Target, coactosin-like protein: MAKVEKESISEAYNEVRDDSSQTSWAILKYEGTSIVLESTGSDYQQFKESFNDEDRKYGFVRMVTGDELSKRAKFVFITWCGKDVSPLKKARMSVDKSAVKDVINSFAVELLASEPEDIDEDNIRTLVKKAGGANYGTGN

Starting minibinder: NINKYEKFMSILNFLREIAKEVGVDDDEPLEKFFRELFIAQLKEQGFSEKEIKELEKYFPKFMKILKEENKKLKKLKKLKKQ

Here is the predicted structure of the unmutated complex.
């Protein structure tokens, strides 16, 4: 069972959620049997370039959606399992995901990704819009 | 329904593939891993907590089948090497 390095990951998670922070994403990676913080940043192109075919990684991303009068931050949890990852490593990641979600515990969308197109910024924005439109709250 | 039946069968086939790759014996940590994988895969395919609880009742029987298949495969490979 993977050990999640909770302190550093929780700090990054809270930083991404903080409206006053410029940090808009965090990336987690496997280090042996542990899951650790790899990096944080604000440039989406840098985020996207961090995911390769042999990688197993988790992403947490802030997306601002809406028009000029009603902009809202929405958060996306990304499970990246590259297409060259073995079935056993894919299965291990599927099991480990719940422990990561205990720390990254609030988001509008979860995305399972394996190809660069899956994490194109426009694609994620579309998914967030659909989730927001389908996810209207009752009574305010 | 038929769509969920197909999803369930796909999950079982995926576990079968993993069992062939790693080998399955009476090792309790390995059994725990397969149980956790079973539950995780059901969640990913959209099964509810209630449905998962019901389907989990079948896991011991499925695990037993995986172990028997692995024993037969190992025995067959051993005979071919002689």
């Amino acid at each position: 069972m993977a050990k999640v390095e909770k302190e550093s990951i929780s700090e990054a998670y809270n930083e991404v959620r903080d409206d006053s922070s410029q940090t808009s994403w965090a990336i987690l990676k496997y280090e042996g049997t542990s899951i650790v913080l790899e990096s944080t940043g604000s440039d989406y192109q840098q985020f996207k370039e961090s995911f390769n075919d042999e990688d197993r990684k988790y992403g947490f991303v802030r997306m601002v959606t809406g028009d000029e009068l009603s902009k809202r931050a929405k958060f996306v949890f990304i499970t990246w399992c590259g297409k060259d990852v073995s079935p056993l490593k894919k299965a291990r990641m599927s099991v480990d995901k719940s422990a990561v979600k205990d720390v990254i515990n609030s988001f509008a969308v979860e995305l399972l990704a394996s190809e660069p197109e899956d994490i194109d910024e426009d694609n994620i924005r579309t998914l967030v819009k659909k989730a927001g439109g389908a996810n209207y709250g009752t009574g305010n | 329904n038929i769509n969920k039946y197909e999803k369930f069968m796909s999950i079982l086939n995926f576990l079968r593939e993993i069992a062939k790759e790693v080998g399955v014996d009476d090792d309790e940590p390995l059994e725990k891993f397969f149980r956790e994988l079973f539950i995780a895969q059901l969640k990913e395919q959209g099964f509810s907590e209630k449905e998962i609880k019901e389907l989990e009742k079948y896991f011991p029987k499925f695990m037993k089948i995986l172990k028997e298949e692995n024993k037969k495969l190992k025995k067959l490979k051993k005979l071919k090497k002689q």

All structures and effects on binding described here are computed predictions, plausible but never measured.

## Variant 1: V22I

With V22I, the modelled complex seemed more tightly bound. Val22, in the binder's first helix, lay against target Leu88, and isoleucine kept that contact. Its extra carbon probably covered the leucine more fully while preserving a branched, nonpolar shape. Elsewhere, binder Glu17 gained contact with target Pro87, and binder Ala40 with target Ser94. This variant became the parent sequence.

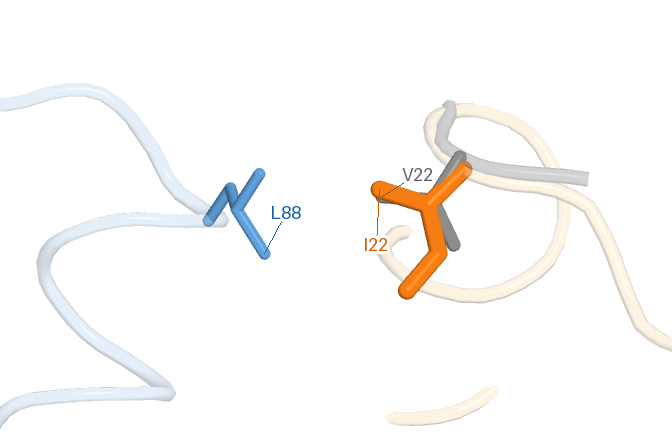
V22I beside target Leu88, with the old side chain in gray, the new one in orange and the target in blue. Each close-up shows one of several predicted models, with close polar atoms joined by dashes; the text goes by what most predictions agree on, which may be fewer bonds.

## Variant 2: E36F+E44S

With E36F+E44S, predicted binding went down from that of the parent sequence. In the binder's second helix, Glu36 had rested on target Val95, while Glu44 had hydrogen-bonded to target Ser94, touched target Lys97 and Leu112, and formed a salt bridge with that lysine. Neither replacement held a steady contact, and the binder sat differently on the target. Serine lacks both the reach and the charge for the salt bridge, a likely cost, though Phe36 may also have contributed. Both changes were dropped.

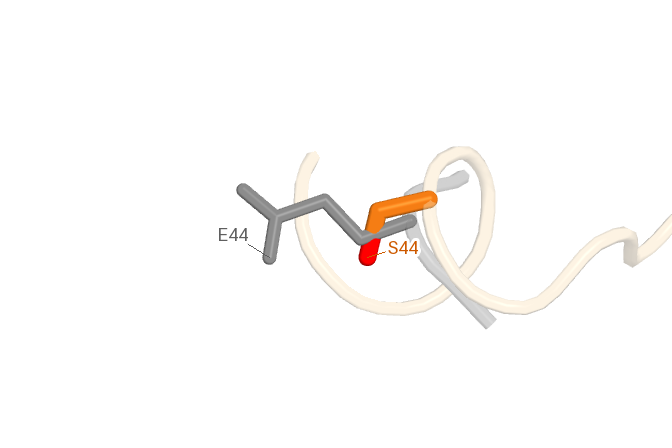
E44S, with the old binder laid onto the new pose and no target residue close enough to draw.

## Variant 3: I18L+I22Y

For binding to the target, I18L+I22Y was predicted to be very harmful. Binder Ile18 had fitted against target Pro87, Leu88 and Ala91, with binder Ile22 sharing Leu88. The variant could not be placed on the target with confidence, so its contacts were unknown. Leucine branches at a different point and tyrosine is much larger, and either might have spoiled a close nonpolar fit. The parent sequence stayed as it was.

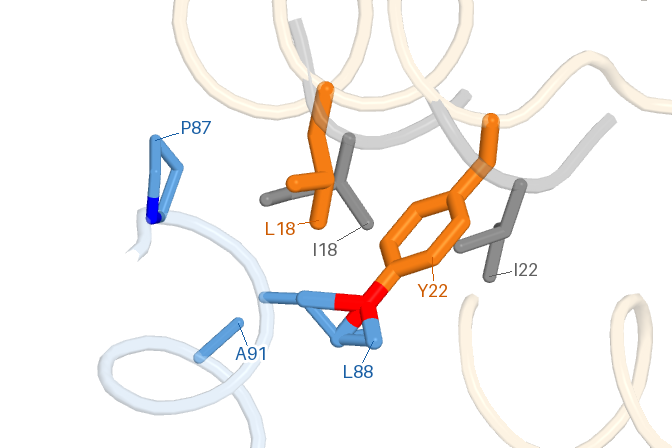
I18L+I22Y with target Pro87, Leu88 and Ala91.

## Variant 4: E21H+E36D

Following E21H+E36D, computed affinity decreased relative to the parent sequence. Glu21, in the binder's first helix, had only grazed target Pro87 and Leu88, and histidine made no lasting contact. Binder Asp36 still met target Val95. Aspartate carries its charge closer to the backbone and favors helices less than glutamate does, which could have mattered, but the small contact differences did not identify a cause. Neither change was kept.

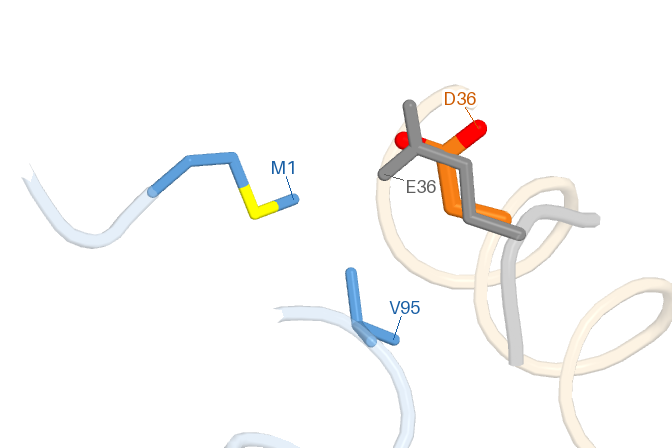
E36D with target Met1 and Val95.

## Variant 5: E17Y

As I read the prediction, E17Y was a loss for binding. Position 17, in the binder's first helix, touched target Pro87 as either glutamate or tyrosine, but binder Phe14, a turn away, lost its contact with target Lys90. Aromatic rings often sit well against proline, yet here the added bulk may have disturbed the neighboring phenylalanine. The parent sequence retained Glu17.

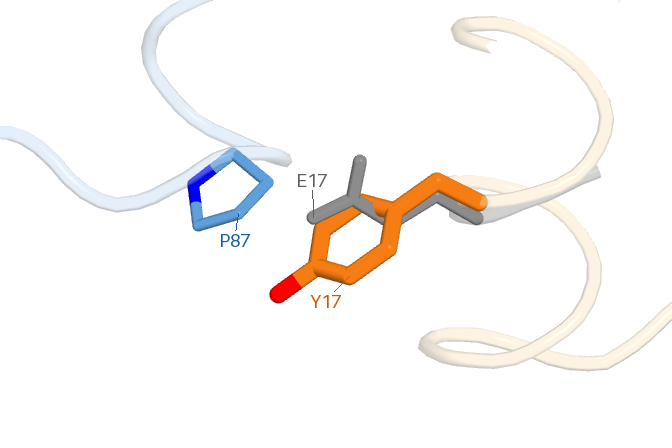
E17Y beside target Pro87.

## Variant 6: E36K+N70V

E36K+N70V was worth a look, because it improved predicted binding. Binder Lys36 lay against target Val95, as the glutamate had, and binder Phe14 gained contact with target Pro87. Position 70, in the binder's third helix, had no steady contact with the target before or after. Lysine's longer hydrocarbon stem may have suited the valine better, although an indirect effect of Val70 on the binder's fold was also possible. Both changes entered the parent sequence.

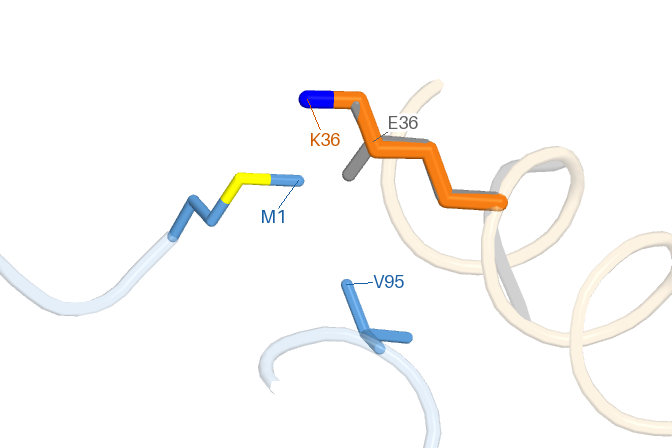
E36K with target Met1 and Val95.

## Variant 7: V24T

With V24T, the modelled complex seemed about as tightly bound as before. Position 24 lay in the loop after the binder's first helix, and neither residue engaged the target consistently. Threonine is close to valine in shape, and its hydroxyl apparently made little difference at a site outside the interface. The change was not carried forward.

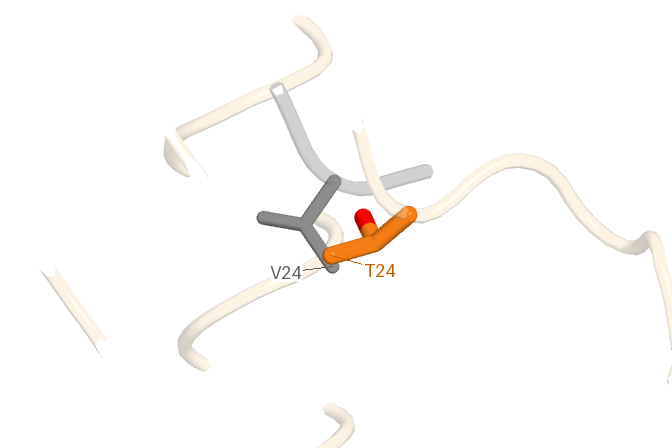
V24T, with no target residue near enough to draw.

## Variant 8: E17K+I18V

With E17K+I18V, expected binding stayed roughly put. Binder Glu17 had no steady contact in the current parent sequence, whereas Lys17 reached target Pro87. The smaller Val18 still met target Pro87, Leu88 and Ala91, and binder Glu21 now leaned on target Leu88 and hydrogen-bonded to its backbone. These additions may have offset the loss of a carbon at position 18, or both changes may have been nearly neutral. Neither was adopted.

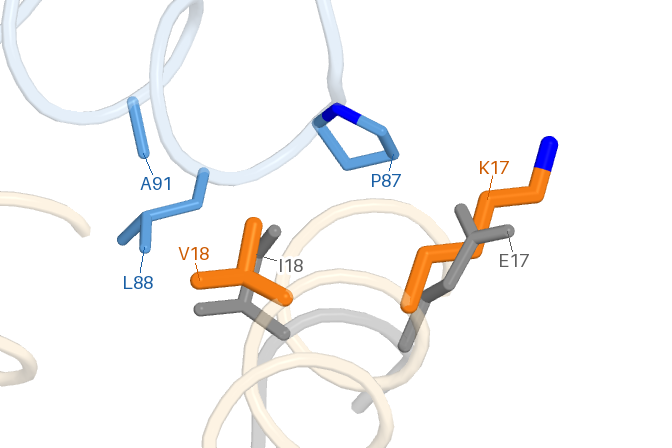
E17K+I18V with target Pro87, Leu88 and Ala91.

## Variant 9: F33Y+G46E

For predicted binding, F33Y+G46E was severely harmful. Phe33, in the binder's second helix, had sat against target Ala91, Arg92 and Val95, while binder Gly46 lay in a loop without regular target contact. No reliable arrangement of the complex emerged. A hydroxyl pushed into a largely nonpolar contact could explain this, but so could the loss of a flexible loop glycine, and this pair did not separate the two. Both changes were discarded.

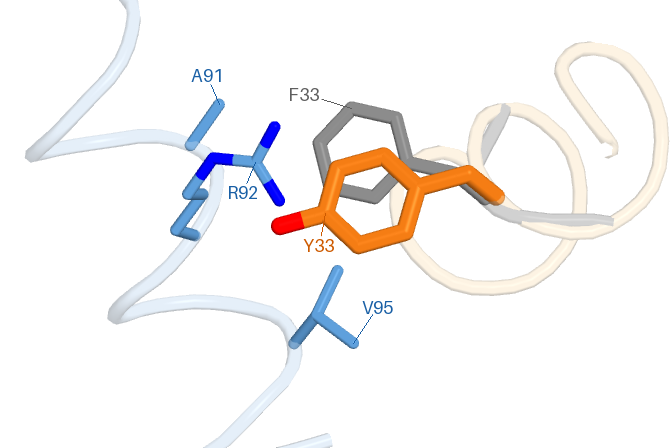
F33Y with target Ala91, Arg92 and Val95, the variant laid onto the earlier design's pose.

## Variant 10: L37A

After L37A, modelled affinity fell below that of the parent sequence. Leu37, in the binder's second helix, had pressed against target Ala91 and Val95, which alanine only just reached. Binder Ile18 also lost target Ala91, while binder Phe33 picked up target Leu88. Shortening the leucine probably left a hydrophobic gap that this rearrangement could not fill. Leu37 was retained.

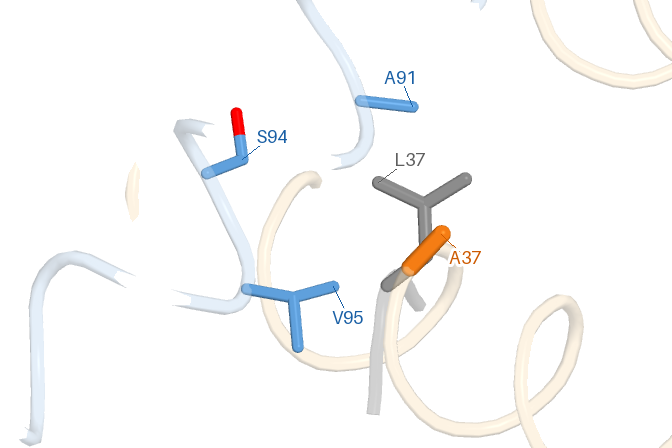
L37A with target Ala91, Ser94 and Val95.

## Variant 11: Q41N

To my eye, Q41N was a large loss for predicted binding. Gln41, in the binder's second helix, had hydrogen-bonded to target Ser94, and with asparagine the binder had no dependable position on the target. Asparagine offers the same amide on a chain one carbon shorter, which suggested that the bond depended on glutamine's reach. The parent sequence kept Gln41.

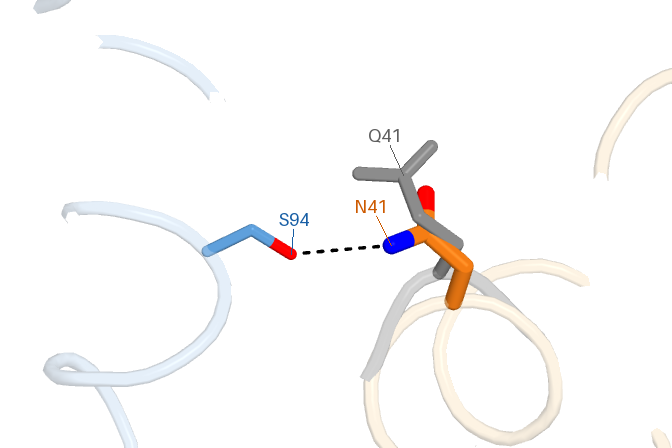
Q41N beside target Ser94.

## Variant 12: E44K

E44K deserved a look, because it greatly impaired computed binding. Binder Glu44 had supplied the salt bridge to target Lys97, a hydrogen bond to target Ser94 and contact with target Leu112. With the charge reversed, the binder's placement became uncertain. The likely reason was that an attraction to the target's lysine had become a repulsion, with a hydrogen-bond acceptor lost as well. The change was rejected.

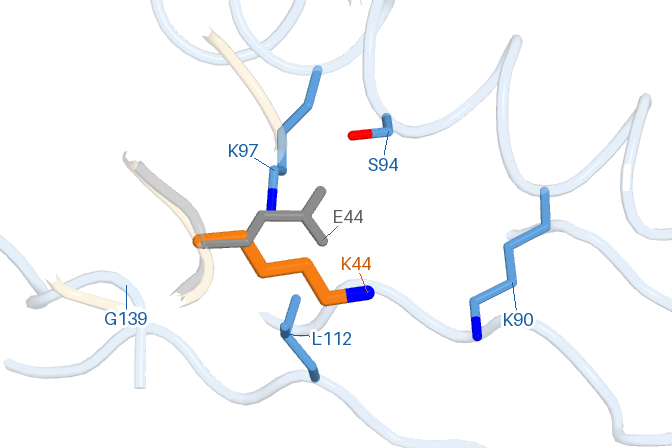
E44K with target Lys90, Ser94, Lys97, Leu112 and Gly139, the variant overlaid on the earlier design's pose.

## Variant 13: I18F+I22L

With I18F+I22L, the predicted complex seemed far more loosely bound. The binder's two isoleucines had together covered target Pro87, Leu88 and Ala91, and their replacements gave no trustworthy binding geometry. As with I18L+I22Y, one had become aromatic and the other leucine. This patch may need compact side chains branched near the backbone, although neither pair showed which position was the sensitive one. Both isoleucines stayed.

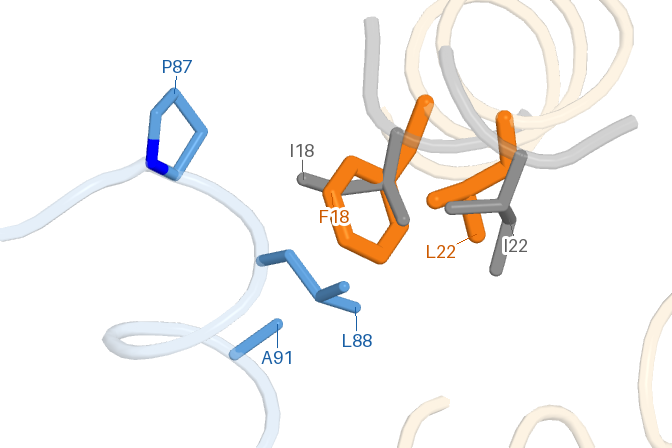
I18F+I22L with target Pro87, Leu88 and Ala91.

## Variant 14: Q41A+Q45T

With Q41A+Q45T, modelled binding went down steeply. Alanine removed the amide through which binder Gln41 had bonded to target Ser94, whereas Gln45, a turn further along the same helix, had made no consistent target contact. The complex could no longer be modelled confidently. Given the result for Q41N, losing Gln41 was the likelier cause, though Thr45 was not tested alone. The parent sequence was unchanged.

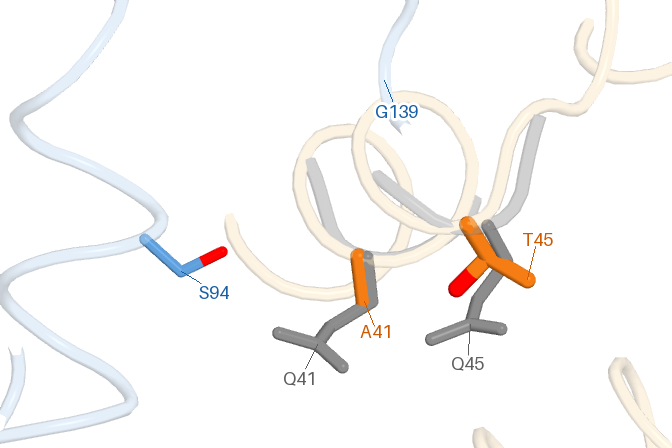
Q41A+Q45T with target Ser94 and Gly139, the variant laid onto the earlier design's pose.

## Variant 15: F33Y

For binding to the target, F33Y alone was predicted to be highly damaging. Where binder Phe33 had met target Ala91, Arg92 and Val95, one added hydroxyl left the binder without a convincing placement. That group may have been crowded, or buried without a hydrogen-bond partner. G46E was therefore not needed to explain the earlier result for F33Y+G46E. Phe33 remained in the parent sequence.

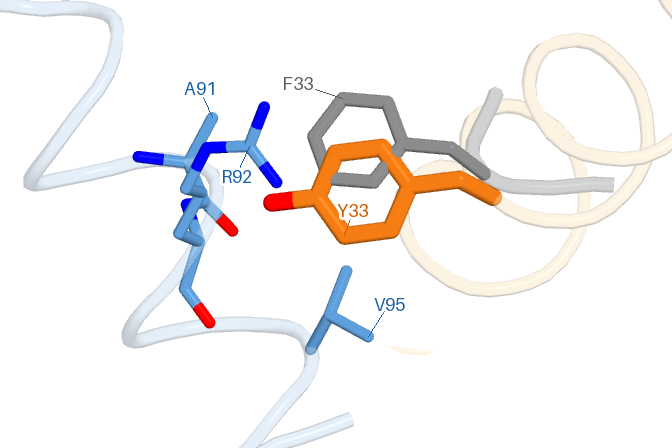
F33Y with target Ala91, Arg92 and Val95, the variant superimposed on the earlier design's pose.

## Variant 16: F33Y+A40L

Following F33Y+A40L, expected affinity decreased sharply against the parent sequence. In the binder's second helix, Ala40 had sat against target Ser94, and Phe33 against target Ala91, Arg92 and Val95. The new complex was too uncertain for contacts to be assigned. Leucine might have crowded the serine, but Tyr33 alone had already caused a large loss, so this showed only that Leu40 did not rescue it. Neither change was kept.

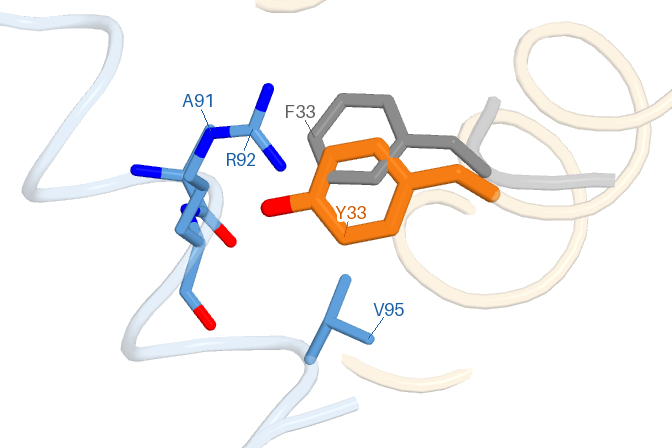
F33Y near target Ala91, Arg92 and Val95, with this variant laid onto the earlier design's pose.

## Variant 17: K36E+G46V

On my reading, K36E+G46V was a loss for computed binding. Binder position 36 still touched target Val95 after reverting to glutamate, and binder loop position 46 still had no steady target contact, so the contacts did not explain the decline. It agreed with the preference for lysine suggested by E36K+N70V, but valine could also have strained a loop suited to glycine. Both changes were set aside.

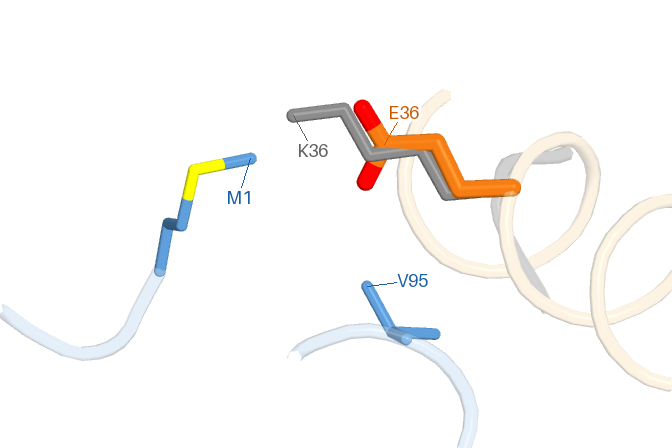
K36E with target Met1 and Val95.

## Variant 18: E21L+E44K

E21L+E44K merited a look, because it badly impaired predicted binding. Binder Glu21 had only brushed target Pro87 and Leu88, while binder Glu44 had engaged target Ser94, Lys97 and Leu112. As with E44K alone, no reliable bound arrangement was found. The charge reversal was probably sufficient, leaving the effect of Leu21 unknown. The parent sequence kept both glutamates.

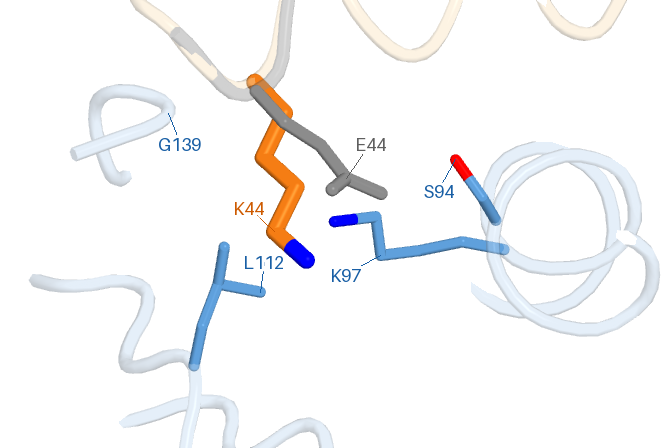
E44K with target Ser94, Lys97, Leu112 and Gly139, the variant overlaid on the earlier design's pose.

## Variant 19: F33W+K43H

With F33W+K43H, the modelled complex seemed more tightly bound. Binder Trp33 met target Ala91, Arg92 and Val95, as phenylalanine had, while position 43 in the same helix made no stable target contact as lysine or histidine. The broader ring plausibly covered the patch better without tyrosine's projecting hydroxyl, although an indirect contribution from His43 could not be excluded. Both changes were carried forward.

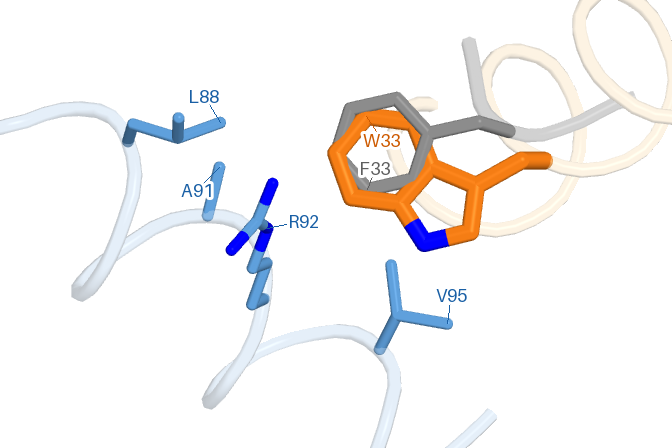
F33W with target Leu88, Ala91, Arg92 and Val95.

## The resulting design and the target's preferences

The best design was variant 19, which carried V22I+F33W+E36K+K43H+N70V relative to the start. It was predicted to bind far better than the starting minibinder, with a confidently modelled interface.

Final sequence: NINKYEKFMSILNFLREIAKEIGVDDDEPLEKWFRKLFIAQLHEQGFSEKEIKELEKYFPKFMKILKEEVKKLKKLKKLKKQ

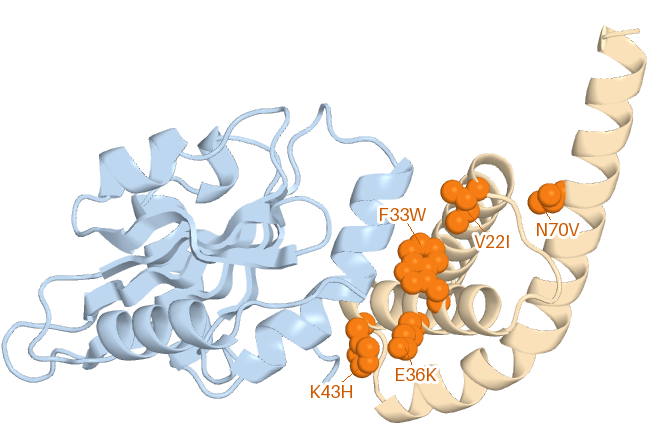
The whole final complex, with the target in pale blue, the binder in pale orange and the side chains that differ from the start as orange spheres.

The predictions favored two binder helices covering the target's helical surface from Pro87 to Lys97. On the first, Phe14, Ile18 and Ile22 supplied nonpolar cover for target Pro87, Leu88 and Ala91. Compact, branched side chains suited binder positions 18 and 22: isoleucine beat valine at 22, Val18 was tolerated alongside Lys17, and both pairings of leucine with an aromatic residue fared very poorly.

On the second helix, the predictions favored a large ring without a hydroxyl at 33 and leucine's bulk at 37, both against target Ala91 and Val95. Trp33 and Lys36 were the binder's best-supported choices, the latter touching target Met1 and Val95 in the final complex, but each arrived with a companion change. Further along, the favored polar groups were binder Gln41, long enough to reach target Ser94, and binder Glu44, which bonded to the same serine and paired with target Lys97.

In the binder, the predictions argued most strongly against tyrosine at 33, a shorter side chain at 41 and lysine at 44, and also against alanine at 37 and tyrosine at 17. Overall, they favored a closely fitted hydrophobic patch, flanked by an amide and a carboxylate with the reach to meet the target's serine and lysine.